# Reading a Cupin Surface: Questions and Answers on a Designed Minibinder

What is the target? It is a cupin domain protein from Mycobacteriales, and the sequence may be one domain of it. Cupins are compact folds built around a barrel of β-strands.

Target sequence: MPNRVIHARLDTLPTESLAGGALVRTAVRGDQSLITINWFHPGHSVQTPPPHSHPFDQVSFVFSGKIGFDVDGEVYEVAAGEVLHIPADAPHTAWLIGDEVALNVDVYAPVRDDYRHLVAHQADAFND

What does the site offer a binder? One side is a loop, S45 to P51, ending in three prolines (P49, P50, P51). Beside it lie the nonpolar L18, A19 and V46. Another side is acidic, with D70, D72 and E74 near V75 and W95. H52, H92 and Y115 lie in a further part of the site.

What is the binder? It is a minibinder of 64 residues, with helices joined and flanked by loops.

Starting design: MSKRKGLSPEEQKEYDKEQRDFLVEVLEEKGIKLDVPDDMTYEEADKLAKEKLKKLGKPYPHFT

The predicted pose of the binder on its target:
């Protein structure tokens, strides 16, 4: 049986980049959860991304820097050490506040199907 | 459609255009061309993008 344990530095995991590198992210999954690790970078043409929604909630942590979240039209500025719970079906988007790289971690359960490509590096550990 | 609270009608119109243009930019980054006339709203462009991505078997490039 292949080893199901992953132990890695976050900076060695495969990443995807969006909006010219404004967002760089990777992910790790378990059986029933998917966690994205998101670096928001300054120095790009800043536009508020369009909101989206999904039928499951998410818990969004910020560990460094500051990120603006728009949840159903209300803005929450989430700084390092803070957490935001976003209810299922609530439209939401996020953007970098300030000029330093921000680190955001989002927790989803169950595994988010549209993010399965982010966890392809763990495919041997799971049979779904 | 989600709208940001506290915006005037003109500000909301500009916000809609920013969202639409951002979507087009991100799709082009992934090699996906979306034909978006000047008068197309974000809601219309989003629907078109979802239909095109579904046909291509590609995920929607969510920022969150």
């Amino acid at each position: 049986m292949p080893n199901r344990v992953i132990h890695a530095r976050l900076d060695t995991l495969p990443t995807e980049s969006l909006a010219g590198g404004a967002l760089v992210r990777t992910a790790v999954r378990g059986d029933q959860s998917l966690i994205t690790i998101n670096w928001f970078h300054p120095g790009h043409s800043v536009q508020t991304p369009p909101p989206h929604s999904h039928p499951f909630d998410q818990v969004s942590f910020v560990f460094s820097g500051k990120i603006g979240f728009d949840v159903d039209g209300e803005v929450y500025e989430v700084a390092a050490g803070e957490v935001l719970h976003i209810p299922a079906d609530a439209p939401h988007t996020a953007w970098l506040i300030g000029d330093e790289v921000a680190l955001n971690v989002d927790v989803y359960a169950p595994v988010r199907d549209d993010y399965r490509h982010l966890v392809a590096h763990q495919a041997d550990a799971f049979n779904d | 459609m989600s709208k940001r609270k506290g915006l005037s009608p003109e500000e909301q119109k500009e916000y809609d255009k920013e969202q639409r243009d951002f979507l087009v930019e991100v799709l082009e980054e992934k090699g996906i061309k979306l034909d978006v006339p000047d008068d197309m709203t974000y809601e219309e462009a989003d629907k078109l993008a979802k239909e095109k991505l579904k046909k291509l078997g590609k995920p929607y490039p969510h920022f969150t």

How far can the answers be trusted? Structures and outcomes alike are computed: each answer is a predicted change in binding, and none has been measured. Each mutant is compared with the working design, the best one so far.

## Q19→I

Q19 sits on the binder's first helix. In the starting design it has no reliably modelled position, so its contacts are unknown. What happens when this polar side chain becomes isoleucine?

Prediction: the mutant scores far above the starting design and becomes the working design. I19 now rests against the target's T48, P49, P50 and P51. A likely reason is that a nonpolar side chain suits a surface rich in proline better than a polar amide does.

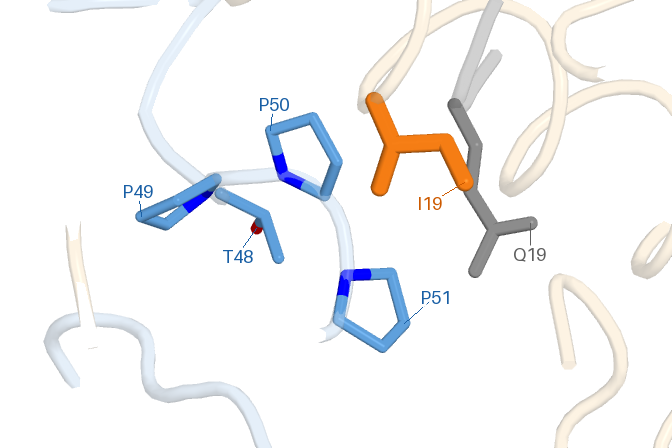
Close-up of Q19→I with target residues T48, P49, P50 and P51; the old side chain is gray, the new one orange and the target's residues blue. These views use one predicted model apiece and draw its polar contacts as dashes; some don't hold up in repeat predictions, and the text doesn't count them.

## E18→N

Next door on the first helix, E18 uses its side chain to hydrogen-bond to the backbone of the target's Q47 and T48 and to T48's own side chain, which it also lies against. Can the shorter, uncharged asparagine do the same work?

Prediction: it scores level with the working design, which stays as it was. N18 hydrogen-bonds to the backbone of S45, Q47 and T48. Elsewhere, the binder's R4 loses its salt bridge with the target's D70, and F22 loses its contact with V46. The gains and losses may roughly offset each other.

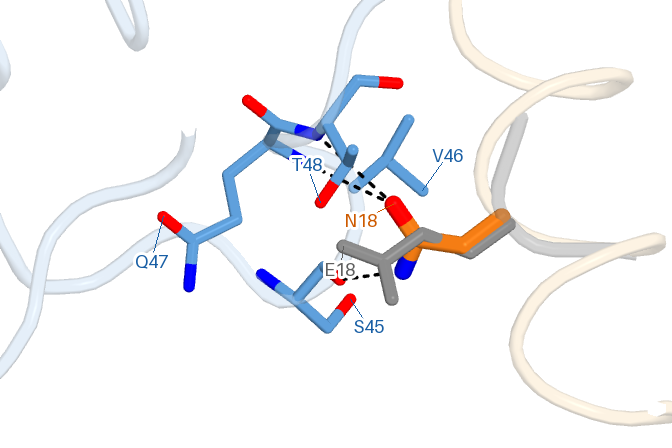
Close-up of E18→N with target residues S45, V46, Q47 and T48.

## R4→Y

R4 lies in the loop near the binder's start. It forms a salt bridge with the target's D70 and rests against V75 and W95. Could an aromatic tyrosine take over?

Prediction: this mutant scores far below the working design and is not kept. Y4 only grazes D70, and the binder's K30 also loses its salt bridge with the target's E16. The likely reason is charge: tyrosine has no positive charge to pair with D70.

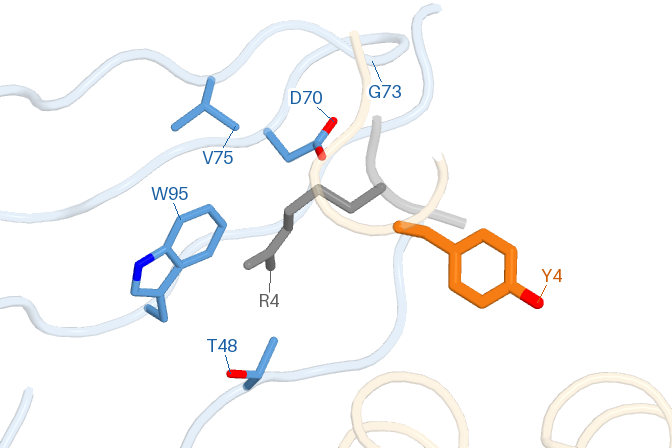
Close-up of R4→Y with target residues T48, D70, G73, V75 and W95.

## E18→N with T64→L

This mutant pairs the earlier E18 mutation with one at T64, the binder's last residue. E18 still hydrogen-bonds to T48 and to the backbone of Q47 and T48. T64 touches P49, H92 and T93, its side chain hydrogen-bonds to the backbone of H92, and its own backbone hydrogen-bonds to R112 and Y115. Does a nonpolar ending help alongside N18?

Prediction: no clear change; the pair scores level with the working design, which stands. N18 again reaches the backbone of S45, Q47 and T48, as well as T48's side chain. L64 rests against F40, P49, T93 and A94. R4 loses its salt bridge with D70 once more, so new nonpolar contact may be offset by a lost charge pair.

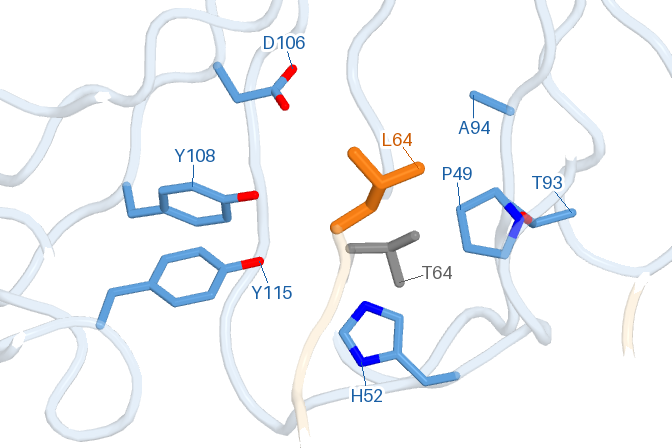
Close-up of T64→L with target residues P49, H52, T93, A94, D106, Y108 and Y115.

## S2→K with E25→I

S2, in the opening loop, has no lasting contact with the target. E25, on the first helix, lies against A19 and hydrogen-bonds through its side chain to the backbone of G20. What do a new positive charge at one site and a nonpolar side chain at the other bring?

Prediction: together they score above the working design, and both mutations are carried forward. K2 settles against D72, while I25 touches A19 and V46. Opposite charges at one site and nonpolar contact at the other are plausible reasons, but the shares cannot be separated.

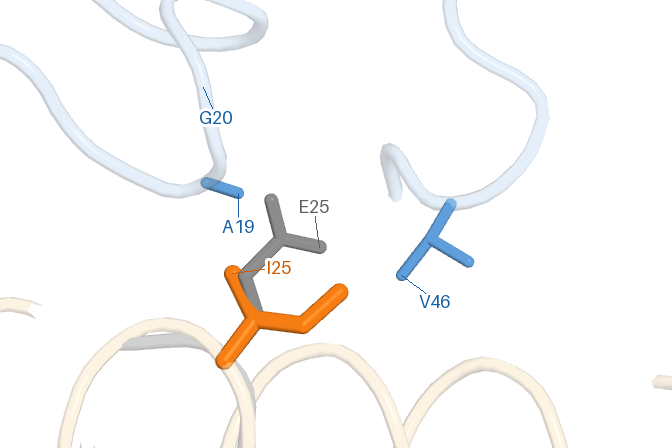
Close-up of E25→I with target residues A19, G20 and V46.

## E18→N, with K2 and I25 in place

The same mutation now meets a changed background. E18 touches V46 and T48, and its side chain hydrogen-bonds to T48 and to the backbone of Q47 and T48. Does asparagine fare differently here?

Prediction: this time the mutant scores above the working design and replaces it. N18 keeps those hydrogen bonds, adds one to the backbone of S45, and still touches V46. Meanwhile the binder's Y15 gains a hydrogen bond to D70 and contact with W95, though R4 loses its salt bridge with D70. A small, neutral, polar side chain seems to suit this loop, but the contacts do not settle why the benefit depends on the background.

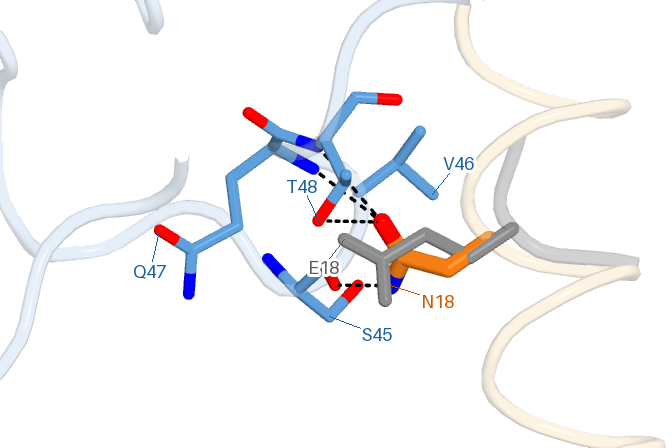
Close-up of E18→N with target residues S45, V46, Q47 and T48.

## E28→K

E28 is on the first helix but has no lasting contact with the target. Does reversing its charge matter?

Prediction: the mutant scores about the same as the working design, which is retained. K28 makes no lasting contact either, so the simplest inference is that this position takes little part in the interface.

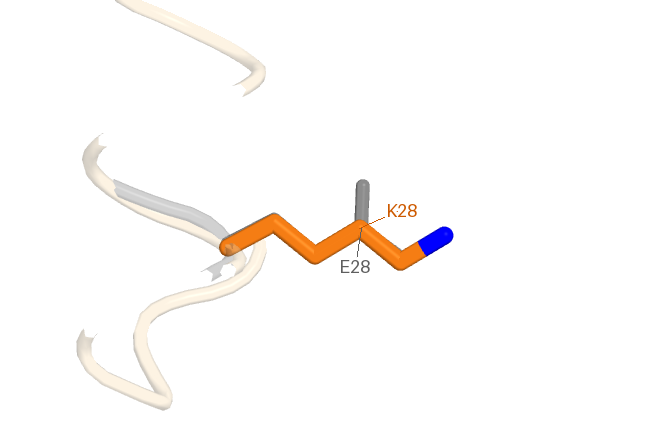
Close-up of E28→K, with no target residue close enough to be drawn.

## R4→K with E29→R

R4 now rests against D70, V75 and W95. E29, on the first helix, touches A19 and hydrogen-bonds through its side chain to the backbone of A19 and G20. One mutation keeps a positive charge; the other reverses a negative one. Can the interface absorb both?

Prediction: the double mutant scores far below the working design and is set aside. Neither new residue has a reliably modelled position, so there are no contacts to interpret. The pair cannot show which mutation does the harm.

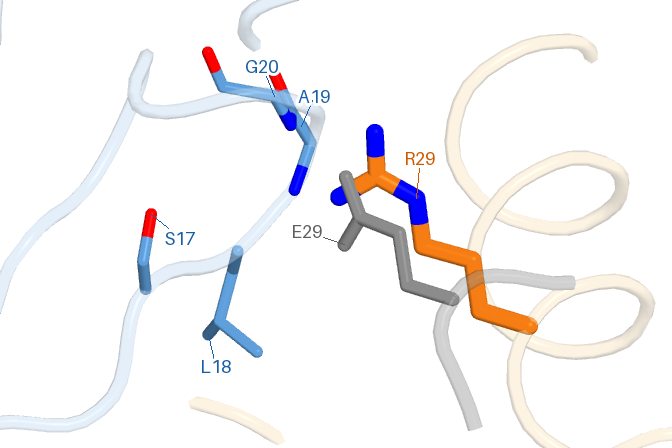
Close-up of E29→R with target residues S17, L18, A19 and G20.

## N18→I with I19→H

Two neighbors on the first helix change character. N18 hydrogen-bonds to T48 and to the backbone of S45, Q47 and T48, and I19 rests against T48, P50 and P51. What if the polar residue turns nonpolar and the nonpolar one turns polar?

Prediction: far below the working design is where this mutant scores, and neither mutation is kept. The model places neither side chain with confidence. Isoleucine's side chain cannot form the hydrogen bonds of N18, which may contribute, but the separate effects remain unknown.

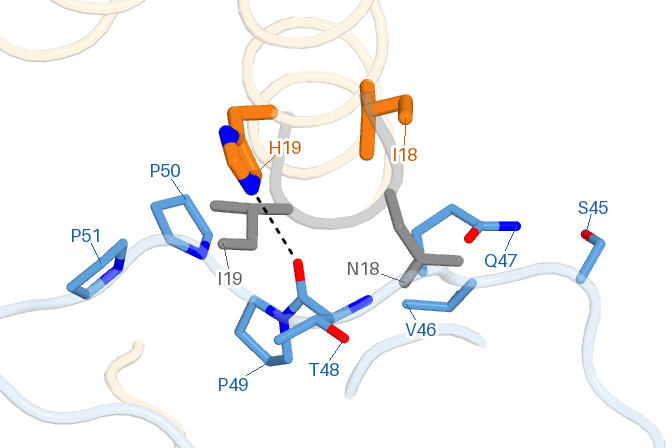
Close-up of N18→I and I19→H with target residues S45, V46, Q47, T48, P49, P50 and P51.

## R4→F

R4 touches D70, V75 and W95. Since two of those neighbors are nonpolar, would phenylalanine serve as well?

Prediction: it scores below the working design, so R4 stays. F4 touches the same three target residues, yet Y15 loses its contacts with D70 and W95. Because the contacts at position 4 itself survive, the missing positive charge beside acidic D70 is a likely cause.

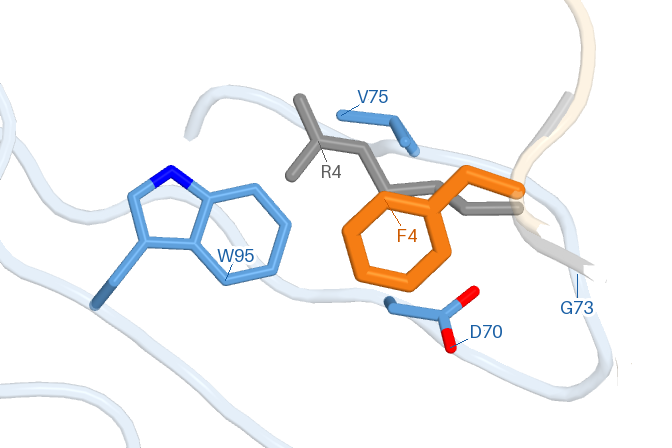
Close-up of R4→F with target residues D70, G73, V75 and W95.

## E43→D with T64→L

E43, on the second helix, has no lasting contact with the target. T64 hydrogen-bonds through its side chain to H92 and to the backbone of H52 and H92, touches H92 and T93, and uses its own backbone to reach R112 and Y115. What follows from trimming one acid and making the last residue nonpolar?

Prediction: the mutant scores above the working design, and both mutations are carried forward. D43 still touches nothing on the target. L64 rests against F40, P49 and A94, while its backbone hydrogen-bonds to H92 and Y115. Nonpolar contact by leucine is a plausible reason, but E43→D came along too, so the credit stays shared.

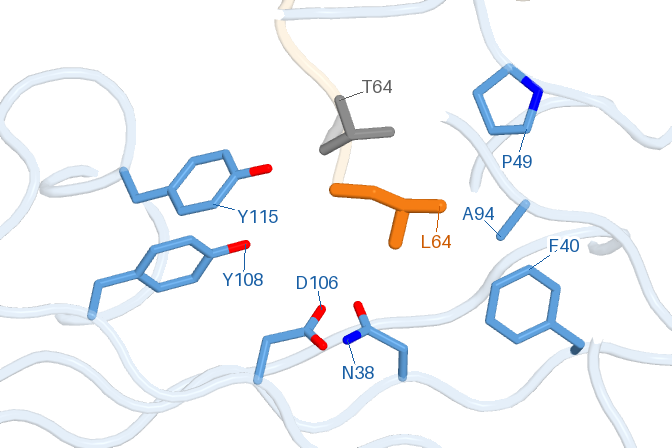
Close-up of T64→L with target residues N38, F40, P49, A94, D106, Y108 and Y115.

## Y15→H with Y42→F

Y15, on the first helix, hydrogen-bonds to D70 and rests against D70 and W95. Y42, on the second helix, lies against P50 and P51. Can both tyrosines be replaced by other aromatic residues?

Prediction: the working design survives unchanged, because this mutant scores far below it. H15 has only marginal contact, with T48, and F42 keeps P50 but not P51. R4 regains its salt bridge with D70, which evidently does not compensate. Lost contact at both positions may contribute, in proportions this mutant cannot reveal.

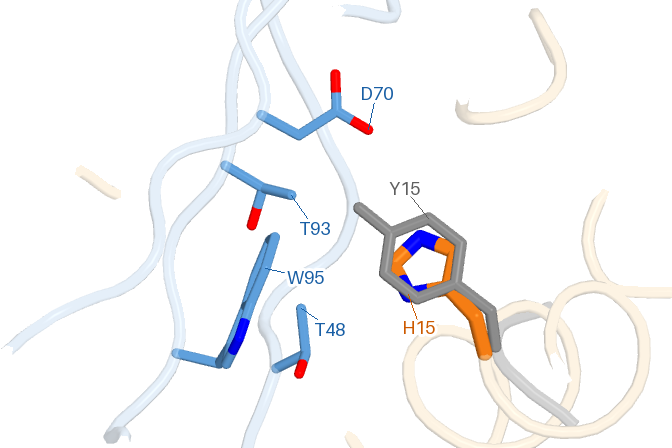
Close-up of Y15→H with target residues T48, D70, T93 and W95.

## Y42→H

Now Y42 changes alone. It touches P50 and P51; is histidine's smaller ring enough?

Prediction: the mutant scores far below the working design and is dropped. H42 touches P51 only, and Y15 loses its contacts with D70 and W95. Histidine's smaller size probably leaves the prolines less well covered.

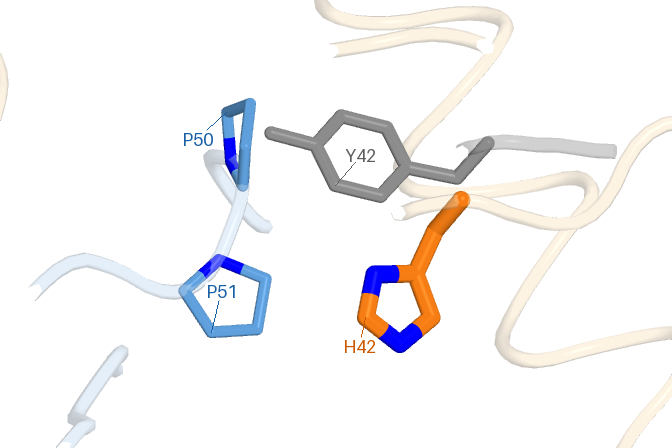
Close-up of Y42→H with target residues P50 and P51.

## F63→V

F63, in the closing loop, rests against L18, P49 and P50. Does the interface need an aromatic ring here?

Prediction: valine scores level with phenylalanine, and the working design keeps F63. V63 still touches L18 and P49 but gives up P50. The remaining nonpolar contact may be enough.

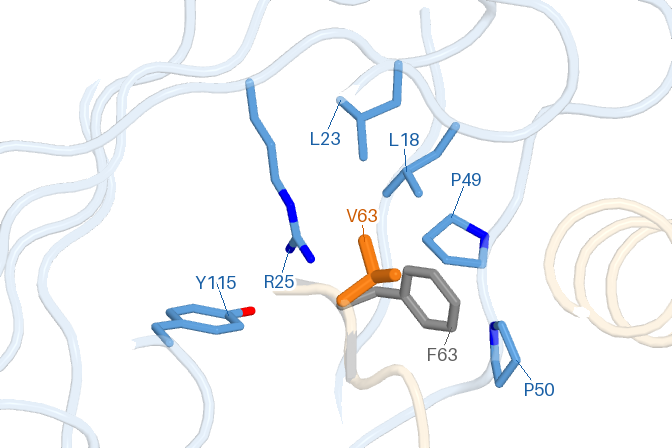
Close-up of F63→V with target residues L18, L23, R25, P49, P50 and Y115.

## F63→Y

The same F63, with the same three contacts, can instead gain a hydroxyl group. Does tyrosine change the picture?

Prediction: hardly; it scores about the same, and F63 remains. Y63 touches L18, P49 and P50 just as before. Its similar size and aromatic ring offer a simple reason.

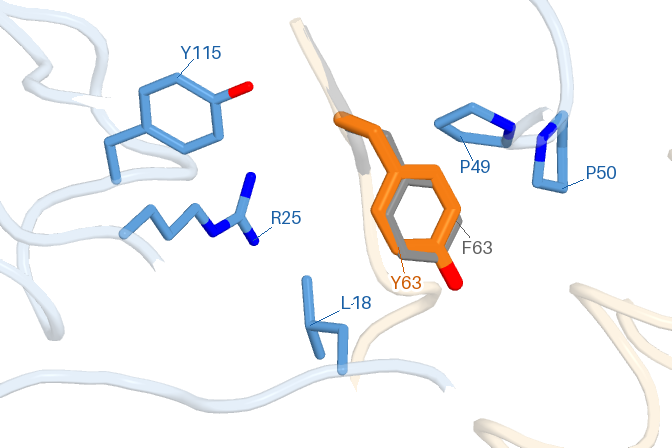
Close-up of F63→Y with target residues L18, R25, P49, P50 and Y115.

## F63→V with L64→T

Here F63, against L18, P49 and P50, changes together with L64, which rests against F40, P49 and A94 and hydrogen-bonds through its backbone to H92 and Y115. Does the closing loop tolerate a smaller residue followed by a polar one?

Prediction: it does, scoring level with the working design, which is kept. V63 touches L18 and P49, and its backbone hydrogen-bonds to R25 and Y115. T64 touches P49 and T93, and its side chain hydrogen-bonds to the backbone of P50, H52 and H92. Those polar contacts may make up for the nonpolar ones lost.

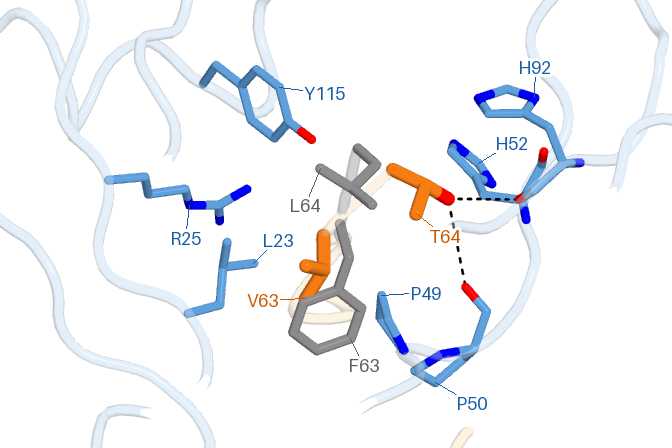
Close-up of F63→V and L64→T with target residues L23, R25, P49, P50, H52, H92 and Y115.

## V26→A

V26, on the first helix, lies against L18 and A19. How much does its bulk matter?

Prediction: little, since alanine scores level with valine; the working design is unchanged. A26 makes only slight contact with L18, while the binder's E29 gains contact with that same residue. The small nonpolar contact lost here probably contributes little.

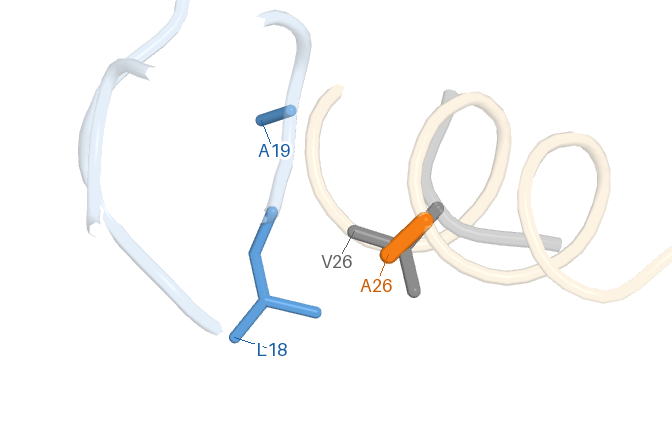
Close-up of V26→A with target residues L18 and A19.

## E29→L

E29 touches A19 and hydrogen-bonds through its side chain to the backbone of A19 and G20. Can leucine, similar in size but nonpolar, replace it?

Prediction: the mutant scores far below the working design, so E29 is retained. L29 still touches A19, but its side chain cannot form hydrogen bonds, the likely main loss. K30 also loses its salt bridge with the target's E16.

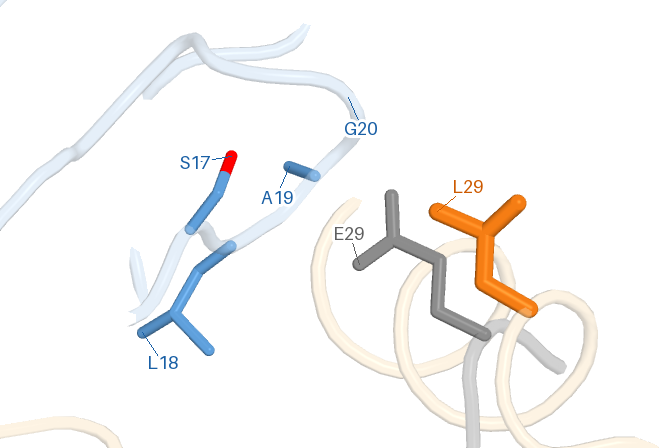
Close-up of E29→L with target residues S17, L18, A19 and G20.

## R4→A

R4 rests against D70, V75 and W95. What remains when nearly all of its side chain is removed?

Prediction: alanine scores below the working design, and R4 is kept. A4 only skims D70, G73 and V75, and contact with W95 is gone. Losing both size and positive charge is the likely reason.

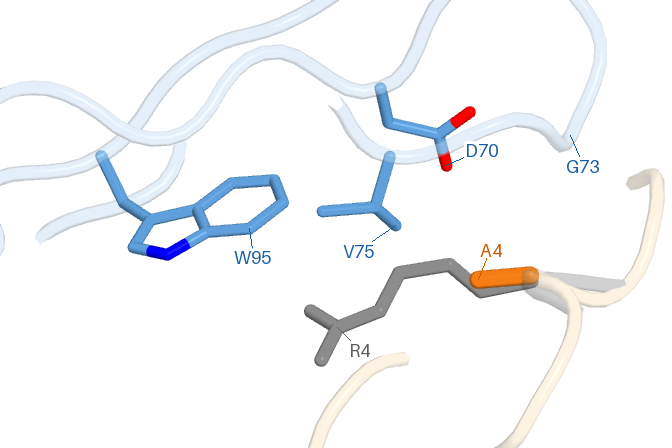
Close-up of R4→A with target residues D70, G73, V75 and W95.

## Which design comes out best?

The overall best is the working design that carries S2→K, E18→N, Q19→I, E25→I, E43→D and T64→L. It scores far above the starting design, and its interface is modelled with confidence, though whether it really binds is unknown.

Final design: MKKRKGLSPEEQKEYDKNIRDFLVIVLEEKGIKLDVPDDMTYDEADKLAKEKLKKLGKPYPHFL

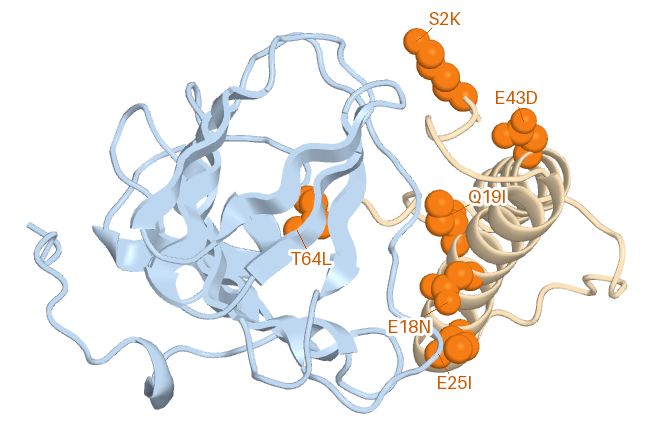
The whole final complex, with the target pale blue, the binder pale orange and the side chains that differ from the start shown as orange spheres.

## What does this target want from a binder?

Along the target's S45 to P51 loop, the predictions favor a nonpolar residue at binder position 19 and tyrosine at 42. Isoleucine at 19 has the clearest support, since it brings a large predicted gain on its own. Histidine at 42 is costly alone; phenylalanine there is tested only beside Y15→H, so its own effect is open. Asparagine suits position 18, although its advantage appears in only one background.

Near A19 and G20, the predictions favor a side chain at position 29 that can accept hydrogen bonds, as glutamate does. Leucine there is a poor trade. Isoleucine at 25 is promising beside V46, but it arrived together with K2.

Facing the acidic side, arginine at position 4 is the best choice tried. Tyrosine, phenylalanine and alanine all lose its charge and score lower; lysine keeps the charge but is tested only with E29→R. K2 beside D72 fits the same pattern, without separate proof. Y15 makes contacts with D70 and W95 that look worth keeping, though its only replacement came with a change at 42.

The closing loop is more forgiving. Position 63 accepts phenylalanine, tyrosine or valine, and leucine at 64 has only shared, uncertain credit. Valine or alanine will do at 26, and position 28 appears free to vary.

What should a designer avoid? The predictions warn most clearly against removing the charge at position 4, the hydrogen-bonding side chain at 29, or the tyrosine at 42.